Client: The target is a carboxypeptidase regulatory-like domain-containing protein from a Gemmatimonadota bacterium: MIRVRFLLGIQLALSLPSVLACDDFFTEDLATGPVMCTKDMRAGIVLTVVDEVTGNPALSGSTITLQDQSYVETLPQGSSAGAWERKGNYDIIISHPDYLTWLRQNVLVTADECHVHTVEIEAKLKKRT

My starting nanobody, numbered sequentially, is: QVQLQESGGGLVQPGGSLRLSCAASGRPSPGDILGWFRQAPGKGREFVASISRGTPDTDYTDSVKGRFTISRDNAKNTMYLQMNNLKPEDTATYYCARFVGEGHTPEPNGYNHWGQGTQVTVSS

Modelled complex:
């Protein structure tokens, strides 16, 4: 008997018929079941904001802006997460009165059919002199 | 191809005002950060101000806060620096520049596109 190698998602090819022999058990049927998504919201971007010299947290007092073309999102004070369930190509701006303004461009947030894939970014802020 | 051209420099007395312009040409970049730098003879380039295209976010070096105002006209793809209450220490060549990548906006090494510069001279 030839072993049909389930390359990936076919390892669950339960009782499916042989390949008669050209097997009708193309398990795209196994892949067509309802997609069950978790109900939680996921951030597209999560930031860790630190002093570049000390490593101490620097999120307090920071203003964080995410921009994807005409879309602009300013995070709530004290928040370091945004782009909730939103794909895009983001520019990130972090302003703080005690630190030089920090910028990163071209942060790509992707998703599957359920959720975005969270991108984790570390922003090391340099103090103003 | 992105090109930046400054204009509006000149000679002015202390306490006077000038308005610099930076015209950008070539393909638009909606997420751009544009900045002004200045360089006095024998010194490095000093950050002056920056502005975001899509938000009202601006940044200024401390020595110009309250005297200089950066603004942007997106329809003309042009940035402006209004310089008031000018002082002899503001004498420099002023450059506009476009930020690309990651870093701190006042640091010149984050900028890949530079104008030719315009001279500002504040006579004492």
């Amino acid at each position: 008997m030839i072993r049909v190698r389930f390359l990936l998602g076919i390892q669950l090819a339960l009782s499916l018929p042989s390949v008669l022999a050209c097997d009708d058990f193309f398990t795209e049927d196994l892949a067509t079941g309802p997609v069950m998504c978790t109900k939680d919201m996921r951030a597209g971007i999560v930031l860790t904001v630190v002093d570049e010299v000390t490593g101490n947290p620097a999120l307090s007092g920071s203003t964080i802006t995410l921009q994807d073309q005409s879309y602009v999102e300013t995070l709530p004070q004290g928040s370091s997460a945004g782009a909730w369930e939103r794909k895009g190509n983001y520019d990130i701006i972090i302003s703080h009165p005690d630190y030089l303004t920090w910028l990163r461009q071209n942060v790509l947030v992707t998703a599957d059919e359920c959720h975005v894939h969270t991108v984790e970014i570390e922003a090391k802020l340099k103090k103003r002199t | 191809q992105v090109q930046l051209q400054e204009s509006g420099g000149g000679l002015v007395q202390p306490g006077g005002s000038l308005r610099l312009s930076c015209a950008a040409s070539g393909r638009p970049s909606p997420g751009d950060i544009l900045g002004w730098f200045r360089q006095a003879p024998g010194k490095g380039r000093e950050f002056v101000a920056s502005i975001s295209r899509g938000t009202p976010d601006t940044d200024y070096t401390d020595s110009v806060k309250g005297r200089f105002t950066i603004s942007r006209d997106n329809a003309k793809n042009t940035m402006y620096l209004q310089m008031n209450n000018l002082k002899p220490e503001d004498t420099a060549t002023y450059y506009c520049a476009r930020f690309v990548g990651e870093g701190h906006t006042p640091e010149p090494n984050g900028y890949n596109h530079w104008g030719q510069g315009t001279q500002v001279t504040v006579s004492s």

Consultant: All the structures and binding effects here are computed, not measured.

Client: The binder's CDR3 residue Thr105 touches target Thr101 and Leu103, with a backbone hydrogen bond to Thr101. Would I regret ordering p.Thr105Ser?

Consultant: Probably; predicted binding gets worse. No reliable pose emerges, but threonine's branched side chain may help packing.

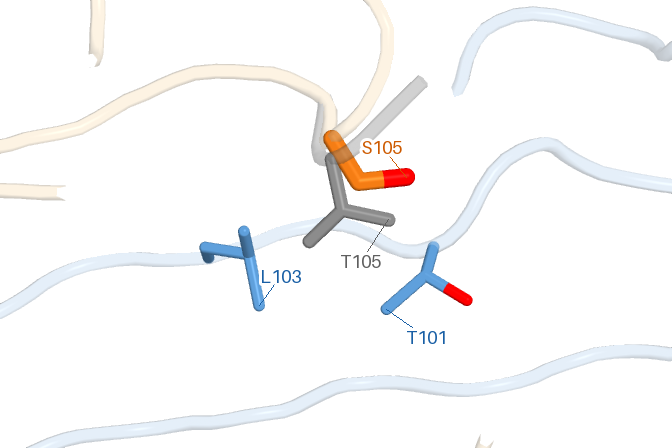
p.Thr105Ser beside target Thr101 and Leu103, with the old side chain gray, the new orange and target residues blue. Only one of the repeated predictions is pictured each time, with dashes for its possible hydrogen bonds; the text goes by what most predictions agree on, which may be fewer bonds.

Client: Is p.Gly54Leu/p.Thr105Val an upgrade? Gly54, in CDR2, only grazes target Gln67 and Val72.

Consultant: Yes, a predicted upgrade, and it becomes the working design. Leu54 rests against target Gln67 and Ile93, Val105 keeps the Thr101 contacts, and binder Gly31 gains a backbone hydrogen bond to target Asp91. Added hydrophobic contact may help, though neither substitution can be credited alone.

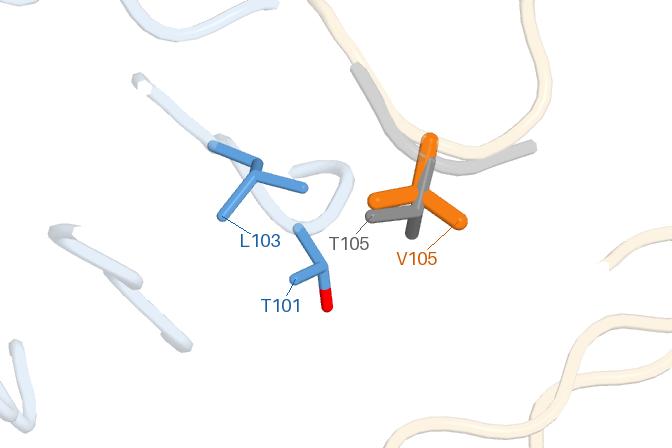
p.Thr105Val with target Thr101 and Leu103.

Client: Asp59 in CDR2 brushes target Arg128, while Glu102 in CDR3 lies against target Trp102 and salt-bridges Arg104. Does p.Asp59Asn/p.Glu102Pro hold on as well?

Consultant: No, it is predicted to hold far less well, with no dependable pose. Losing acids near arginines could be responsible, as could proline's restricted backbone.

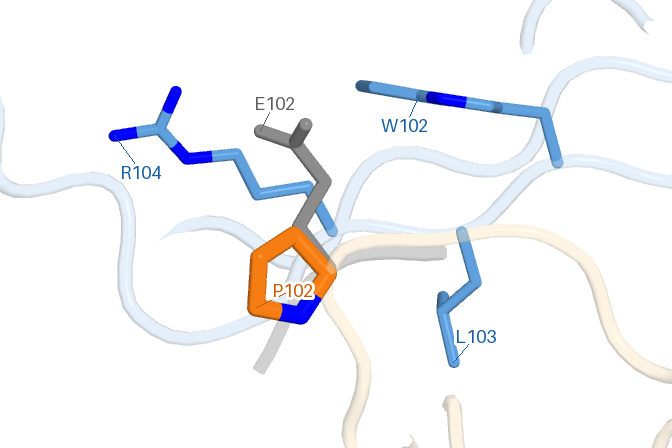
p.Glu102Pro with target Trp102, Leu103 and Arg104.

Client: Phe99 in CDR3 contacts target Leu103 and makes a backbone hydrogen bond to Gln105. Is p.Phe99Asn likely to strengthen binding?

Consultant: No, predicted binding weakens sharply and the pose is uncertain. A small polar amide presumably covers the leucine poorly.

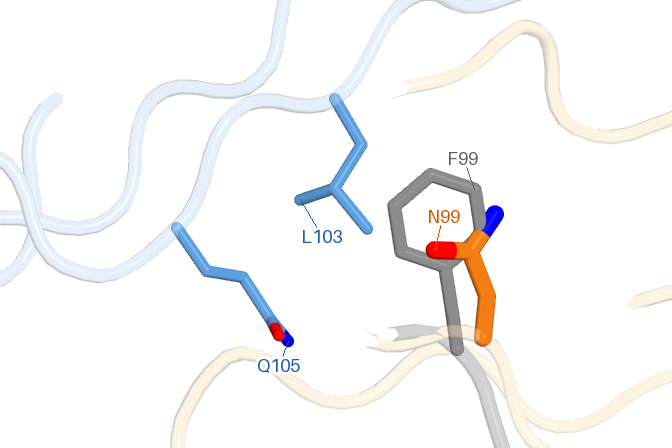
p.Phe99Asn with target Leu103 and Gln105.

Client: Would I regret p.Glu102Ser, replacing the glutamate at target Trp102 and Arg104?

Consultant: Probably; computed binding drops. Serine still touches Arg104 but loses the salt bridge and the tryptophan contact, suggesting that charge and reach matter.

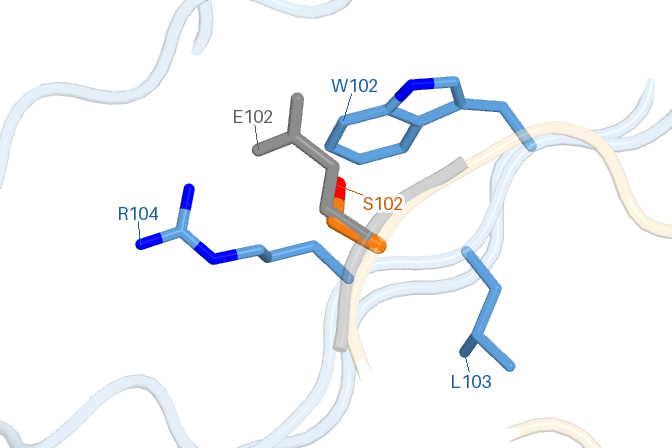
p.Glu102Ser with target Trp102, Leu103 and Arg104.

Client: Gly103 in CDR3 hydrogen-bonds to target Leu103, backbone to backbone. Is p.Gly103Glu an upgrade?

Consultant: No, it's a steep predicted downgrade, without a trustworthy pose. Such close backbone pairing may leave little room for a side chain.

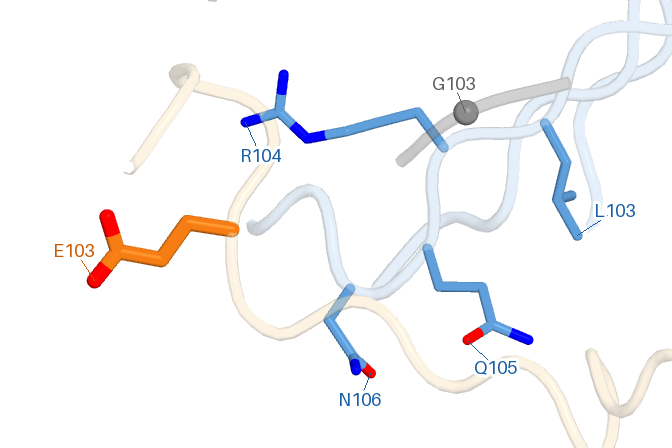
p.Gly103Glu laid onto the earlier design's pose, near target Leu103, Arg104, Gln105 and Asn106.

Client: Asp32 in CDR1 just skims target Gln105. Does p.Asp32Asn hold on as well?

Consultant: Yes, and even better in the prediction, so it joins the working design. Asn32 only grazes target Asp91 and Gln105, and binder Gly31 loses its hydrogen bond. Removing a negative charge near Asp91 might help, but the contacts offer no clear explanation.

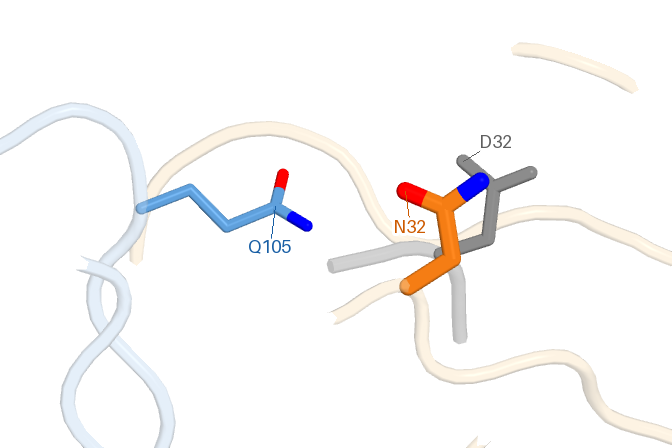
p.Asp32Asn with target Gln105.

Client: His104 in CDR3 sits against target Leu100, Trp102 and Lys126, hydrogen-bonding to the Lys124 and Lys126 backbones. Is p.His104Ser likely to strengthen binding?

Consultant: No, it probably weakens it greatly; the modelled pose is unreliable. This design seems to depend on histidine's contacts.

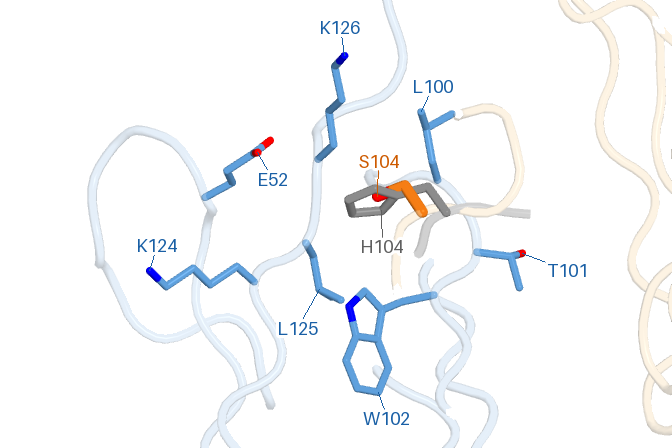
p.His104Ser with target Leu100, Trp102, Lys124 and Lys126.

Client: Pro30 in CDR1 has no lasting target contact, and Phe99 meets target Leu103 and Gln105. Would I regret p.Pro30Phe/p.Phe99Leu?

Consultant: Probably; predicted binding declines. Phe30 reaches target Gln69 and Leu99 still touches Leu103, but the hydrogen bonds from position 99 to Gln105 and from binder His104 to Lys126 disappear. Those losses may explain it, and either substitution could be responsible.

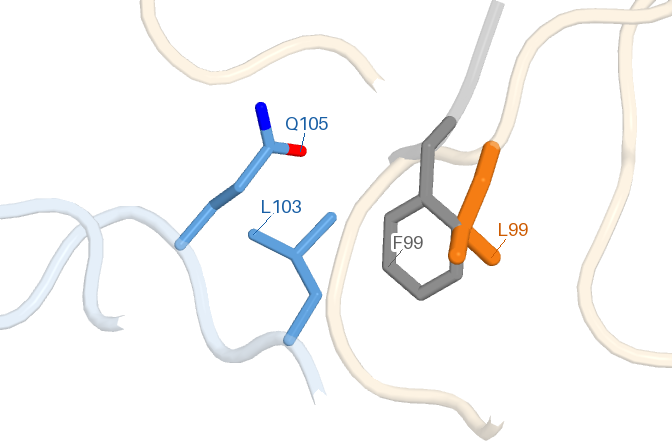
p.Phe99Leu with target Leu103 and Gln105.

Client: Pro106 in CDR3 leans on target Leu100. Is p.Pro106Asp an upgrade?

Consultant: Yes, a computed upgrade, carried into the working design. Asp106 keeps that contact and salt-bridges target Lys126, the likely source of the gain. Binder Leu54, Thr55 and Asp57 also pick up target Val72, Ile93 and Ser95, respectively. Meanwhile, binder His104 gives up its Trp102 contact and Lys126 hydrogen bond, and Glu107 stops packing against Lys126.

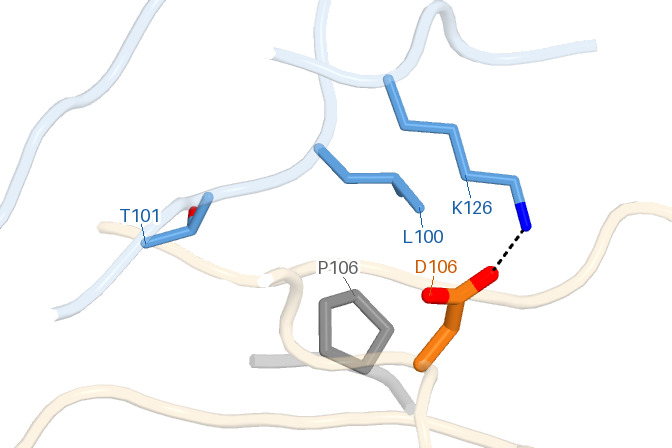
p.Pro106Asp with target Leu100, Thr101 and Lys126.

Client: His104 now touches target Leu100, Leu125 and Lys126, hydrogen-bonding to Glu52 and the Lys124 backbone. Does p.His104Asp hold on as well?

Consultant: No, it is expected to hold less well. Asp104 contacts Lys126 and bonds to its backbone, but sits close to Glu52, where like charges probably repel.

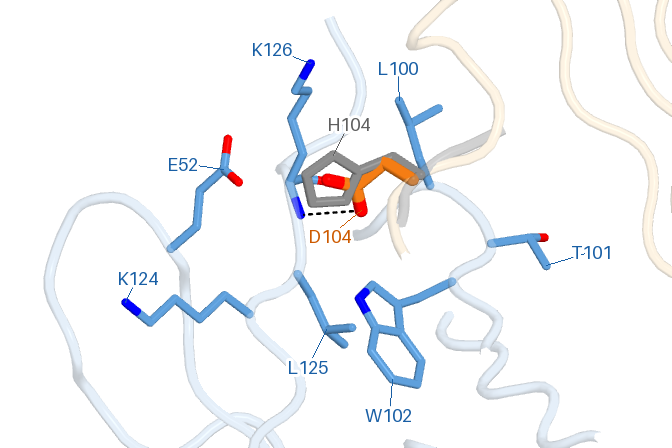
p.His104Asp with target Glu52, Leu100, Lys124, Leu125 and Lys126.

Client: Ser52 in the binder's CDR2 hardly reaches target Ile93. Is p.Ser52Gly likely to strengthen binding?

Consultant: No, the prediction is weaker binding. Glycine makes no lasting contact, binder Leu54 and Thr55 slip off Ile93, and His104 loses its bond to target Glu52. Serine may keep CDR2 in shape.

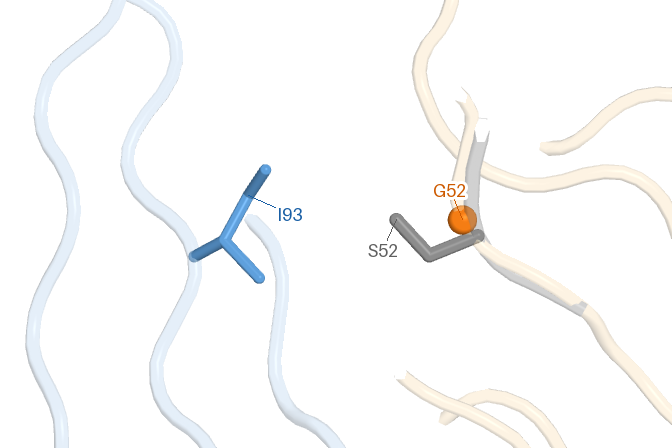
p.Ser52Gly with target Ile93.

Client: With Asp106 in place and His104 still against target Glu52, Leu100 and Lys124 through Lys126, would I regret p.His104Ser?

Consultant: No, this time predicted binding improves, and the working design takes it. Ser104 touches just Lys126, and binder Glu107 packs against that lysine again, despite nearing target Glu52. Only p.Pro106Asp separates this from the earlier serine design, so Asp106 may anchor the loop in histidine's place, while a small residue leaves Glu107 room.

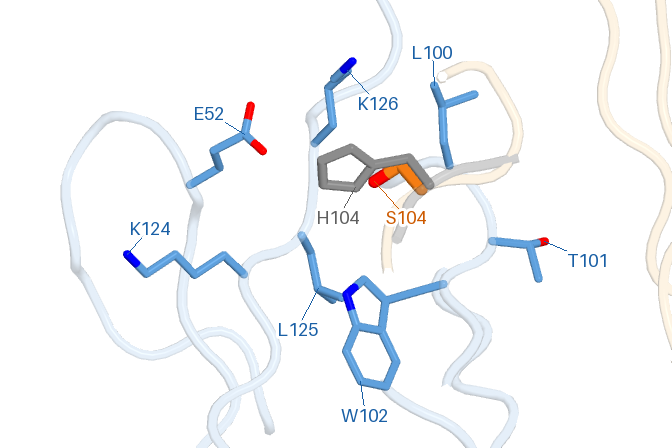
p.His104Ser with target Glu52, Leu100, Lys124, Leu125 and Lys126.

Client: Phe99 still rests on target Leu103. Is p.Phe99Asn an upgrade on this working design?

Consultant: No, it's a predicted sideways move, so Phe99 stays. Asn99 only brushes target Gln105, but binder Asn32 and Val100 move onto Leu103 and Asn112 bonds to Gln105, although Asn32 loses a hydrogen bond to target Gln67. These neighbors apparently compensate for what was earlier a large loss.

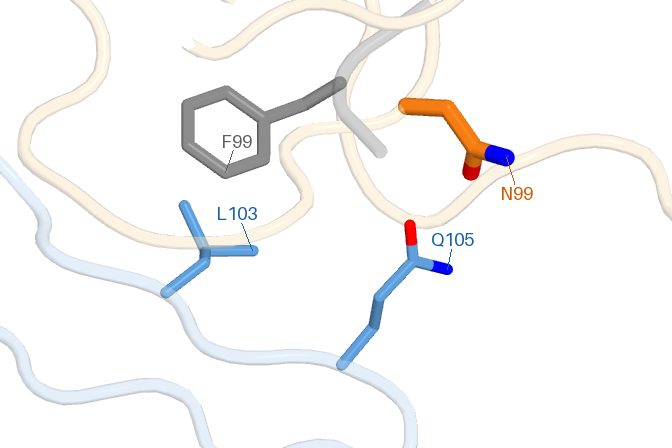
p.Phe99Asn with target Leu103 and Gln105.

Client: Glu102 retains its contacts with target Trp102 and Arg104. Does p.Glu102Gly hold on as well?

Consultant: No, the modelled hold is weaker. Glycine scarcely touches target Leu103 and Arg104, binder Gly101 loses its backbone pairing with target Gln105, and Glu107 its packing against Lys126. As with serine, the missing salt bridge probably costs, and extra flexibility may loosen the loop.

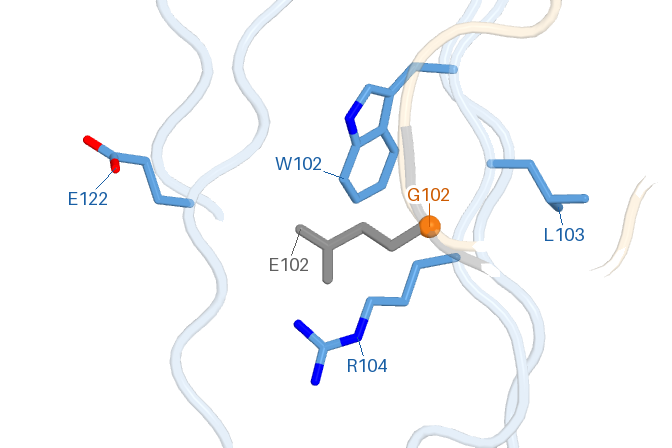
p.Glu102Gly with target Trp102, Leu103, Arg104 and Glu122.

Client: Ser104 contacts target Lys126. Is p.Ser104Met likely to strengthen binding?

Consultant: No, predicted binding falls a long way. Methionine reaches target Leu100, Trp102, Leu125 and Lys126, yet binder Glu107 loses both its packing and its salt bridge with Lys126. The added bulk seems to displace a more valuable interaction.

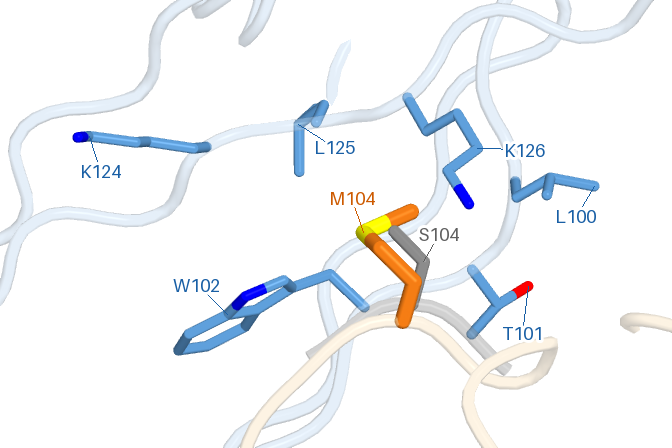
p.Ser104Met with target Leu100, Trp102, Leu125 and Lys126.

Client: Ser52 skims target Ile93, and Gly103 pairs with the backbone of target Leu103. Would I regret p.Ser52Gly/p.Gly103Asp?

Consultant: Probably; predicted binding is much worse, with no credible pose. p.Ser52Gly was already unfavorable alone, and aspartate may crowd the backbone pairing as glutamate seemed to, but their shares are unclear.

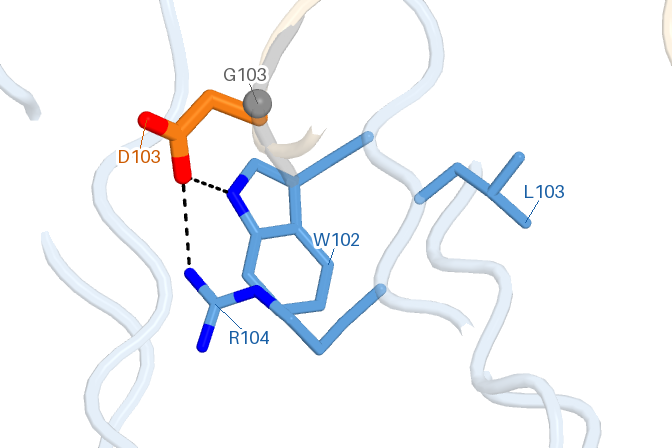
p.Gly103Asp with target Trp102, Leu103 and Arg104.

Client: Which design is best overall?

Consultant: The one with p.Asp32Asn/p.Gly54Leu/p.His104Ser/p.Thr105Val/p.Pro106Asp, predicted to bind far better than the start, with a confidently modelled interface: QVQLQESGGGLVQPGGSLRLSCAASGRPSPGNILGWFRQAPGKGREFVASISRLTPDTDYTDSVKGRFTISRDNAKNTMYLQMNNLKPEDTATYYCARFVGEGSVDEPNGYNHWGQGTQVTVSS

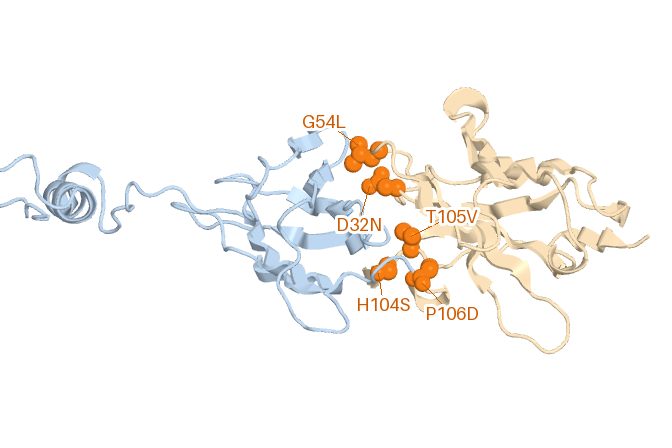
The final complex, with the target pale blue, the binder pale orange and side chains that differ from the start as orange spheres.

Client: What does this target want from a binder?

Consultant: The predictions favor a CDR3 laid along the target's strand, with binder Gly101, Gly103 and Val105 pairing with the backbones of target Gln105, Leu103 and Thr101. They favor acids facing its basic residues: Glu102 at Arg104, Asp106 and Glu107 at Lys126, and Asp59 at Arg128. Binder Ile33 and Phe99 cover target Leu103, though the phenylalanine looks replaceable in the final design. Leu54, Thr55 and a neutral Asn32 gather around target Ile93, apparently with support from Ser52.

At binder position 104, they favor serine once Asp106 is present and histidine before that, with methionine and aspartate both unfavorable. They also argue against trimming Glu102, putting an acid in place of Gly103, and using serine at 105 or glycine at 52.